The binder covers a patch made of two helical stretches and neighbouring loops on a DUF3037 family protein from Pseudonocardiaceae. This surface mixes nonpolar side chains, including a tryptophan, a methionine and prolines, with serines, glutamines and charged residues.

Target sequence: MPHVFEHALVRAVPRPERGEFMNVGAIVYCAPLRYLRCAVEVDRDRLRALDPELDLEVLEDALRSLHQACEGSGPMAQSSVGQRFRWLTAPRSTILQTSPAHTGLTDDPDVDLGRLMSTLVQM

The starting design is a three-helix minibinder of 64 residues: DNEIEELIDEIVPYYSYIFGIPEDKVRELLEEMLEENRGKSKEEKIKKLENMLSSLREYKKKRQ

In silico complex, binder last:
Amino acid sequence: MPHVFEHALVRAVPRPERGEFMNVGAIVYCAPLRYLRCAVEVDRDRLRALDPELDLEVLEDALRSLHQACEGSGPMAQSSVGQRFRWLTAPRSTILQTSPAHTGLTDDPDVDLGRLMSTLVQM
Amino acid sequence: DNEIEELIDEIVPYYSYIFGIPEDKVRELLEEMLEENRGKSKEEKIKKLENMLSSLREYKKKRQ
């Protein structure tokens, strides 16, 4: 029986007031399997083309923090897997955001993470 | 509970600063976490919040 899972894209948003963004990763959460993982990929040239003034060091630092939260290290170590997913997808106005969470079915959340990365991030 | 409320009040600005999430949303998320743990003792909830605050303070120091 497949499992219900939730997923979101990780977005670089150089100027949140403009609403322009580029996908730089994906997060997959599968509650029945206690699964929470993210993958990130930064294409610096594409990001510079989107906004030459974007501080890539700040963005990459935020991505490291997101990855730590997914792994359950750092300030989110005390939070459940589901709570960490809700923190990661919480609305915010920073240069690193996520898409809304979407629900689907999975037989293998690792496979779905790879699919999201290949189809929506690594174009 | 005064101890839990005091810890939440201290945690909220750290989370908001570190992750860029508005304080009212941070408080909402913390309240959801406490609801998920309603079957746990008051002491367990306080310990969890104290550990969280300690981790947030350490995280902020590394970023300075």

Each variant makes one swap in the running best, which at first is this starting design. However plausible they look, all the structures and binding effects here are computed, not measured.

## Lysine at position 30

With lysine in place of Leu30, in its second helix, the design is expected to be a much weaker binder. Leucine rests against the target's Trp87, whereas the variant has no reliably predicted binding position. A charged group is probably a poor substitute for hydrocarbon beside that ring. Leucine stays.

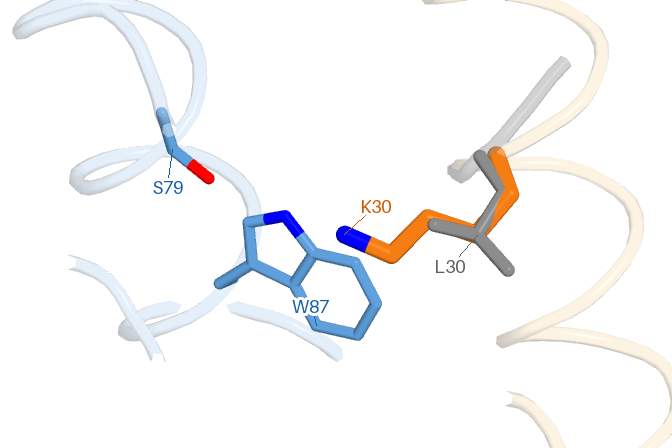
Lysine (orange) in place of Leu30 (gray), overlaid on the earlier design's pose, with target Ser79 and Trp87 in blue. These views use one predicted model apiece and draw its polar contacts as dashes; the description keeps to bonds found in a majority of the models.

## Glutamate at position 59

Glutamate in place of Tyr59, in the third helix, is expected to give a much stronger binder. The tyrosine hydrogen-bonds to target Ser65 and lies against Pro75, while glutamate forms a salt bridge with target Arg64. Elsewhere, binder Phe19 gains contact with target Ser65, and binder Met33, Lys48 and Arg63 each lose an interaction. The new charge pair plausibly outweighs the losses. This becomes the running best.

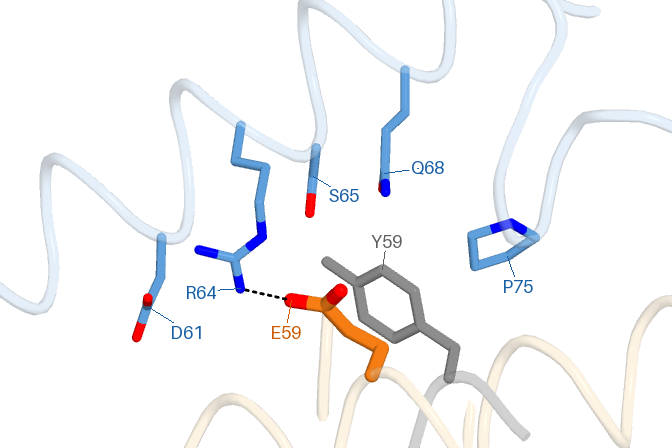
Glutamate in place of Tyr59, with target Asp61, Arg64, Ser65, Gln68 and Pro75.

## Tryptophan at position 32

Put tryptophan in place of Glu32, in the second helix, and a far weaker binder is expected. Glutamate makes a salt bridge with target Arg86 and a hydrogen bond to Gln83. The variant cannot be placed on the target with confidence, perhaps because a bulky, neutral ring cannot reproduce those polar links. Glu32 is kept.

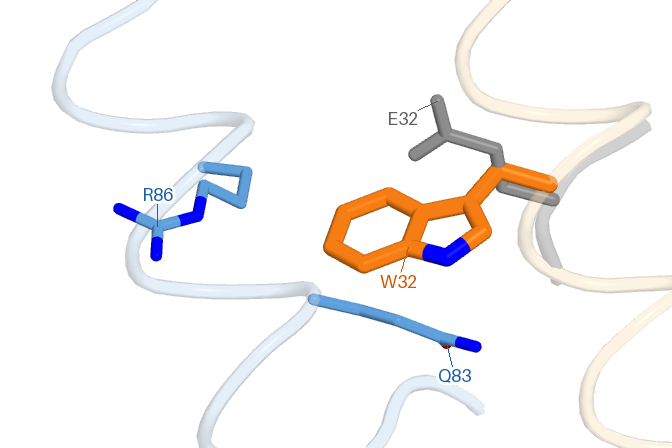
Tryptophan in place of Glu32, with target Gln83 and Arg86.

## Leucine at position 63

Leucine in place of Arg63, at the end of the third helix, is expected to make a weaker binder. Although the arginine sits near the like charge of target Arg64, it also touches the target's Asp61 and hydrogen-bonds to its Ser65. Leucine finds no lasting partner, and binder Glu59 loses its salt bridge. Those losses seem to cost more than removing the repulsion saves, so arginine remains.

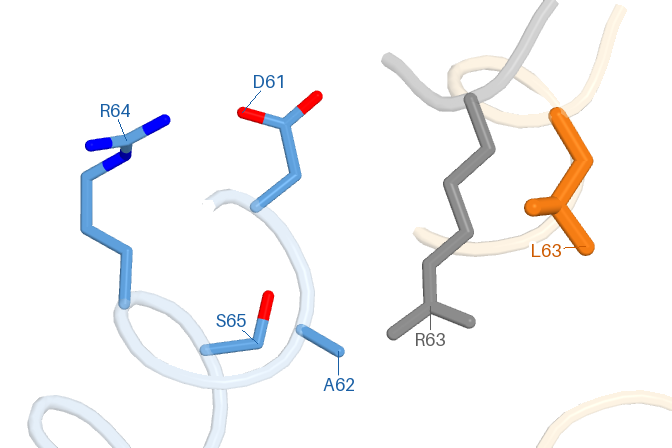
Leucine in place of Arg63, with target Asp61, Ala62, Arg64 and Ser65.

## Lysine at position 36

The variant with lysine in place of Glu36, in the second helix, is expected to be a much weaker binder. Glutamate hydrogen-bonds to target Ser80, and with lysine no trustworthy complex emerges. A charged lysine cannot accept a hydrogen bond and may also be repelled by nearby target Arg86. The swap is dropped.

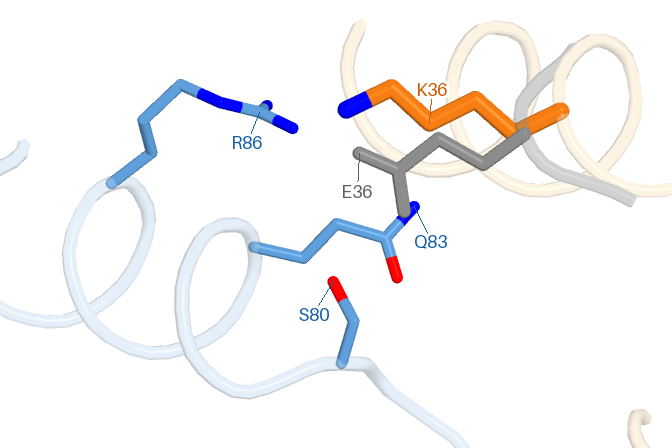
Lysine in place of Glu36, with target Ser80, Gln83 and Arg86.

## Glutamate at position 62

With glutamate in place of Lys62, near the binder's C-terminus, predicted binding is about the same. Lysine lies close to the positive target Arg64, and glutamate turns that repulsion into a salt bridge. Binder Lys48 also gains a hydrogen bond to the backbone of target Gln78. These favorable-looking contacts do not explain the flat result, and the running best keeps lysine.

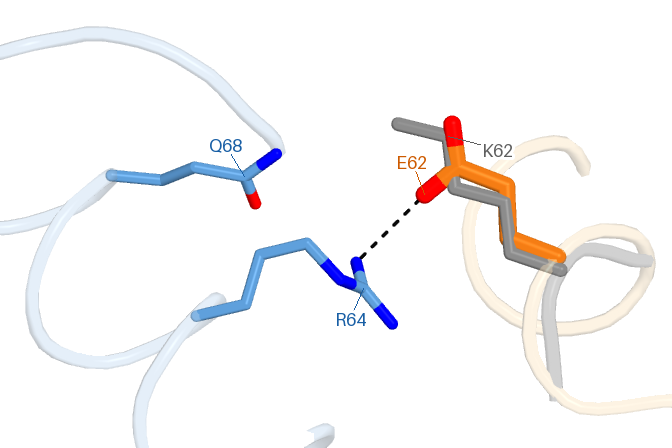
Glutamate in place of Lys62, with target Arg64 and Gln68.

## Leucine at position 51

Leucine in place of Asn51, in the third helix, yields what is expected to be a stronger binder. Both side chains lean on target Gln78, so the contacts offer no clear reason. Leucine generally favors helices more than asparagine does, and it may also cover the glutamine's carbon chain better. Leu51 joins Glu59 in the running best.

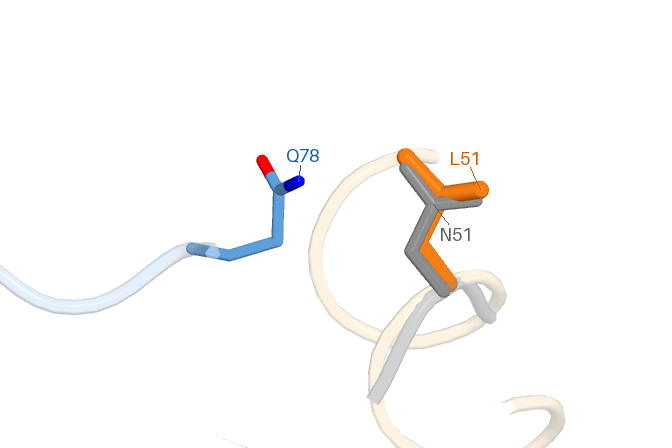
Leucine in place of Asn51, with target Gln78.

## Glutamate at position 19

With glutamate in place of Phe19, in the first helix, a much weaker binder is expected. The phenyl ring nestles among target Ser65, Pro75 and Trp87, while glutamate offers only a backbone hydrogen bond to target Arg92. Binder Glu59 also loses its salt bridge. This partly nonpolar spot probably suits a ring far better than a charge, and Phe19 stays.

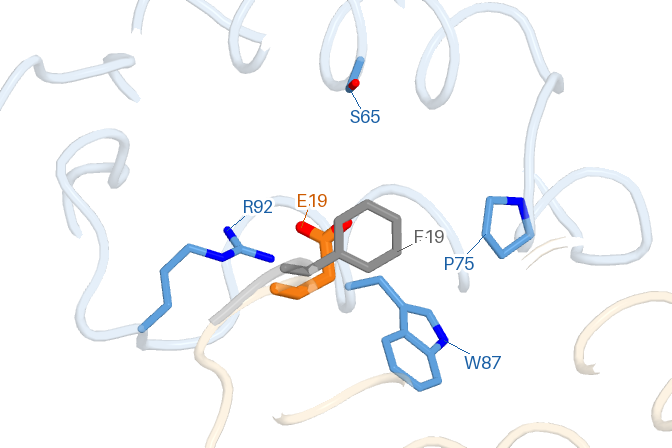
Glutamate in place of Phe19, with target Ser65, Pro75, Trp87 and Arg92.

## Threonine at position 36

Threonine in place of Glu36 is expected to produce a far weaker binder. In the running best, this second-helix glutamate hydrogen-bonds to target Ser80 and lies along Gln83, whereas threonine holds no consistent contact. Its hydroxyl can form hydrogen bonds, but the side chain is probably too short, and its branching is less suited to a helix. Glutamate is retained.

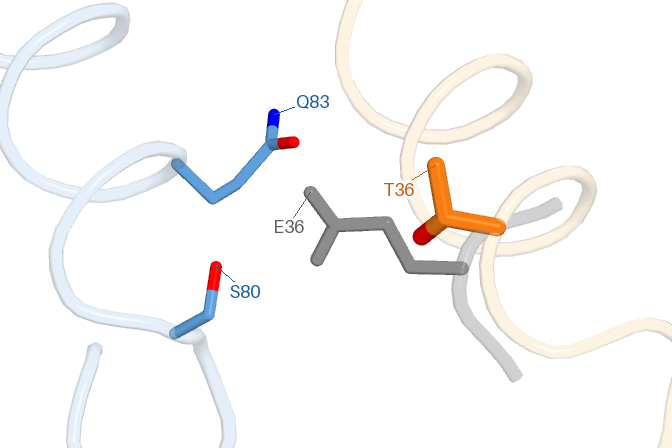
Threonine in place of Glu36, with target Ser80 and Gln83.

## Aspartate at position 59

Carrying aspartate in place of Glu59, the design is expected to be a much weaker binder. The salt bridge to target Arg64 disappears with nothing to replace it, and binder Phe19 loses touch with target Ser65 and Trp87. Aspartate has the same charge but is one methylene shorter, which suggests that reach matters here. Glu59 stays.

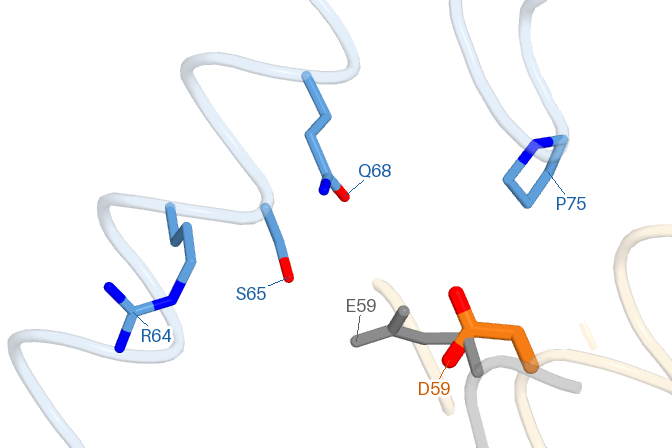
Aspartate in place of Glu59, with target Arg64, Ser65, Gln68 and Pro75.

## Phenylalanine at position 33

Put phenylalanine in place of Met33, in the second helix, and the expected result is a stronger binder. Methionine touches target Gln83, while the ring settles against Gln78 and Ser79 in the target's loop. Binder Gly20 also gains a main-chain hydrogen bond with target Ser93. A broad, rigid side chain may cover the loop better than a flexible one, and Phe33 is carried forward.

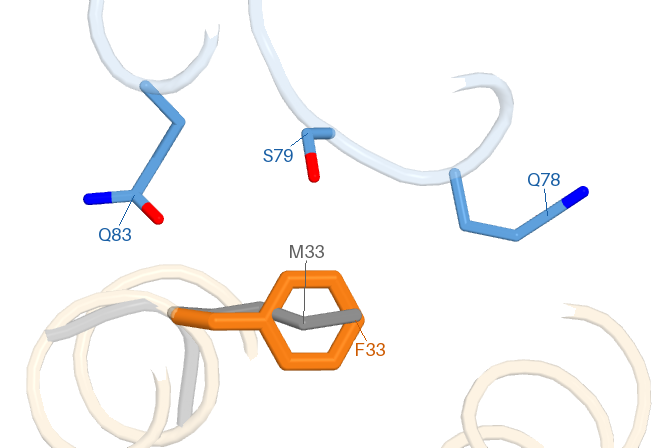
Phenylalanine in place of Met33, with target Gln78, Ser79 and Gln83.

## Tyrosine at position 19

Tyrosine in place of the binder's Phe19 is expected to leave binding essentially unchanged. The new ring still meets target Ser65 and Trp87, though no longer Pro75. The site appears to tolerate the extra hydroxyl without profiting from it, and the running best keeps phenylalanine.

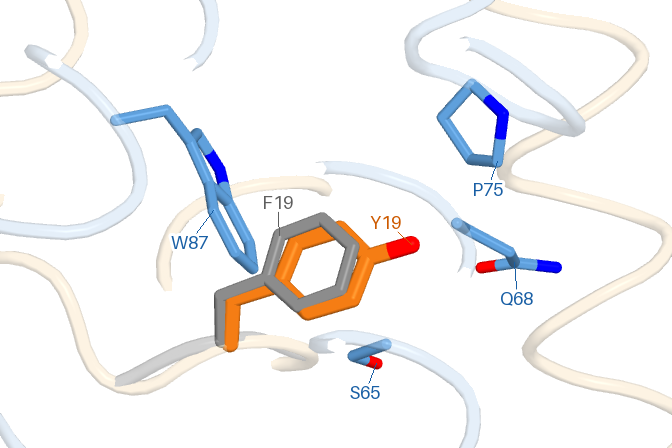
Tyrosine in place of Phe19, with target Ser65, Gln68, Pro75 and Trp87.

## Alanine at position 56

The variant with alanine in place of Leu56, in the third helix, is expected to be a stronger binder. Leucine presses on target Pro75, which alanine only grazes. Binder Tyr15 now lies against that proline and hydrogen-bonds to its backbone, giving up a hydrogen bond to target Trp87. Binder Ile18 gains a backbone hydrogen bond to target Ser65, while binder Gly20 loses its link to target Ser93. The smaller side chain may leave room for the first helix to seat better. Ala56 enters the running best.

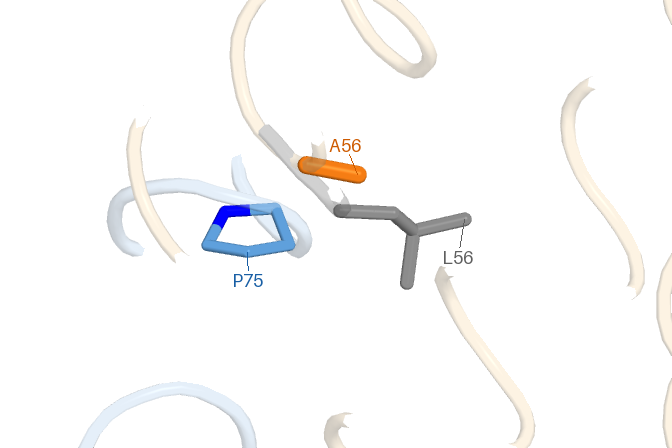
Alanine in place of Leu56, with target Pro75.

## Glutamine at position 19

Glutamine in place of Phe19 is expected to make the design a weaker binder. The ring now touches target Ser65, Pro75, Met76 and Trp87. Glutamine keeps the position's backbone hydrogen bond to target Arg92 but otherwise meets only Trp87. A slim polar chain probably fills this space less well, and the swap is set aside.

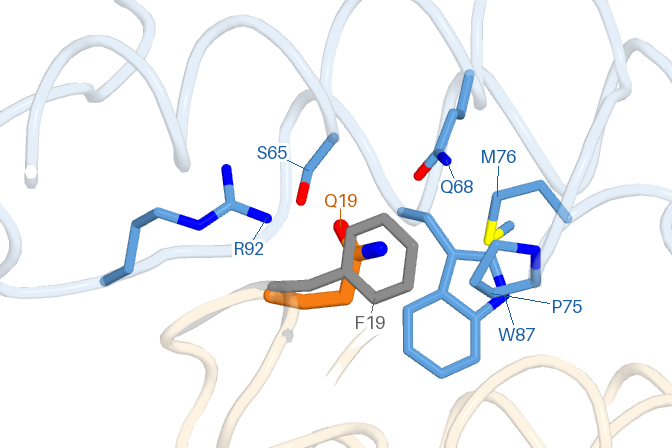
Glutamine in place of Phe19, with target Ser65, Gln68, Pro75, Met76, Trp87 and Arg92.

## Glutamate at position 62, in a new setting

Glutamate in place of Lys62, this time alongside Phe33, Leu51 and Ala56, is expected to give a much weaker binder. Lysine still sits near target Arg64, but glutamate now forms no stable contact. Binder Glu59 no longer lies snugly against Arg64, binder Phe19 leaves target Trp87, and binder Ile18 loses its hydrogen bond. Since the same swap was neutral earlier, its effect seems to depend on the surrounding design. Lys62 stays.

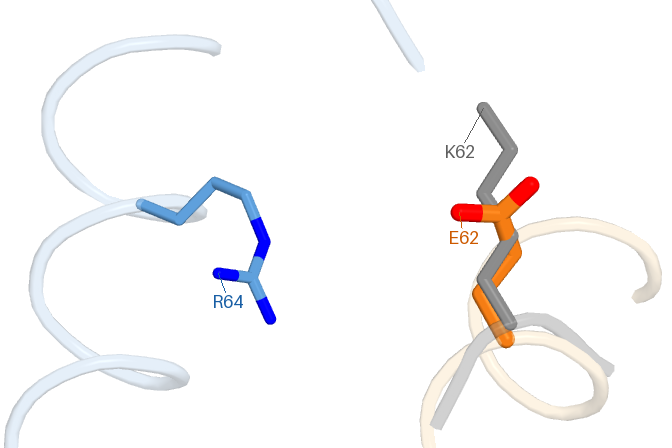
Glutamate in place of Lys62, with target Arg64.

## Lysine at position 19

With lysine in place of Phe19, the expectation is a far weaker binder. Phenylalanine sits among target Ser65, Pro75, Met76 and Trp87, but where the lysine variant would dock is uncertain. Taken with the glutamate result, this suggests that the site disfavors charge of either sign. The running best is unchanged.

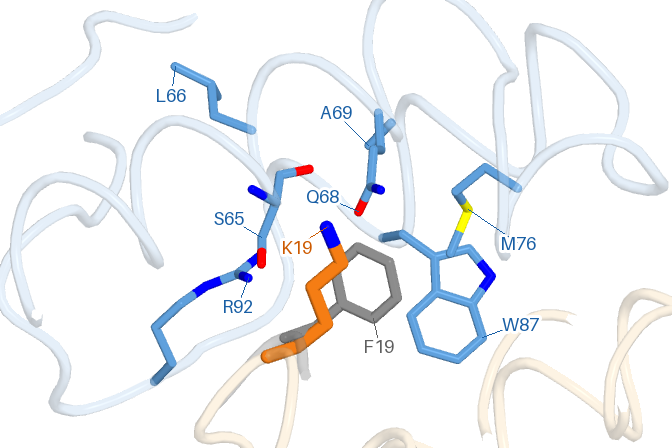
Lysine in place of Phe19, overlaid on the earlier design's pose, with target residues including Ser65, Met76, Trp87 and Arg92.

## Phenylalanine at position 15

Phenylalanine in place of Tyr15, in the first helix, is expected to yield a weaker binder. Either ring contacts target Pro75, Met76 and Trp87, but only tyrosine hydrogen-bonds to the Pro75 backbone. Binder Ile18 also loses its bond to target Ser65, and binder Phe19 its contact with Trp87. The hydroxyl may help hold the helix in position, and Tyr15 is kept.

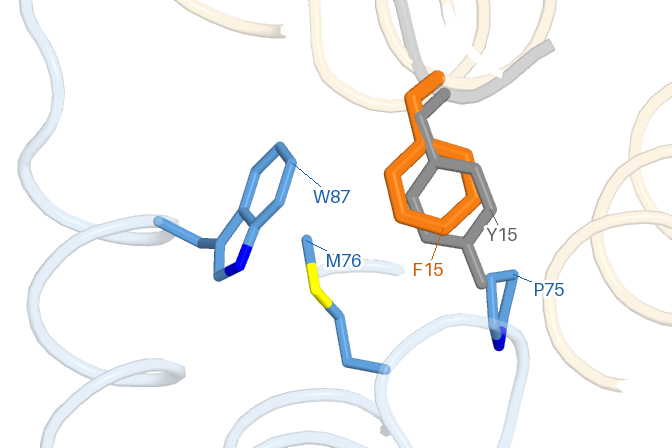
Phenylalanine in place of Tyr15, with target Pro75, Met76 and Trp87.

## What this target wants

The best design overall is: DNEIEELIDEIVPYYSYIFGIPEDKVRELLEEFLEENRGKSKEEKIKKLELMLSSAREEKKKRQ

It carries phenylalanine in place of Met33, leucine in place of Asn51, alanine in place of Leu56 and glutamate in place of Tyr59. Its interface is confidently predicted, and it is expected to be a much stronger binder than the starting design.

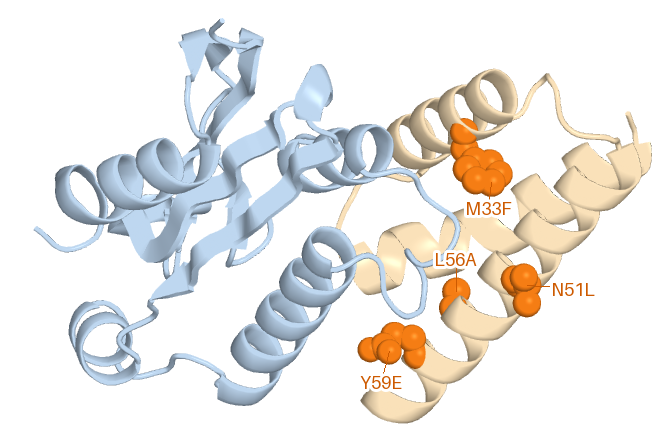
The final complex, with the target pale blue, the binder pale orange and the side chains that differ from the start as orange spheres.

The predictions favor aromatic and nonpolar cover for the target's Pro75, Met76 and Trp87. On the binder, that means tyrosine with its hydroxyl at 15, phenylalanine or tyrosine at 19, and leucine at 30, with a small alanine at 56 apparently making room. Against target Gln78, they favor phenylalanine at binder position 33 and leucine at 51.

Around that centre, they favor long polar side chains: binder Glu32 for target Arg86, binder Glu36 for target Ser80, binder Glu59 for target Arg64, and binder Arg63 for target Asp61 and Ser65.

The binder changes they argue against are a charge or an amide at 19, lysine at 30, tryptophan at 32, leucine at 63, a shorter side chain at 36 or 59, and charge reversal at 36. Glutamate at 62 looks like a natural partner for target Arg64, yet it is predicted to be neutral in one setting and very costly in another.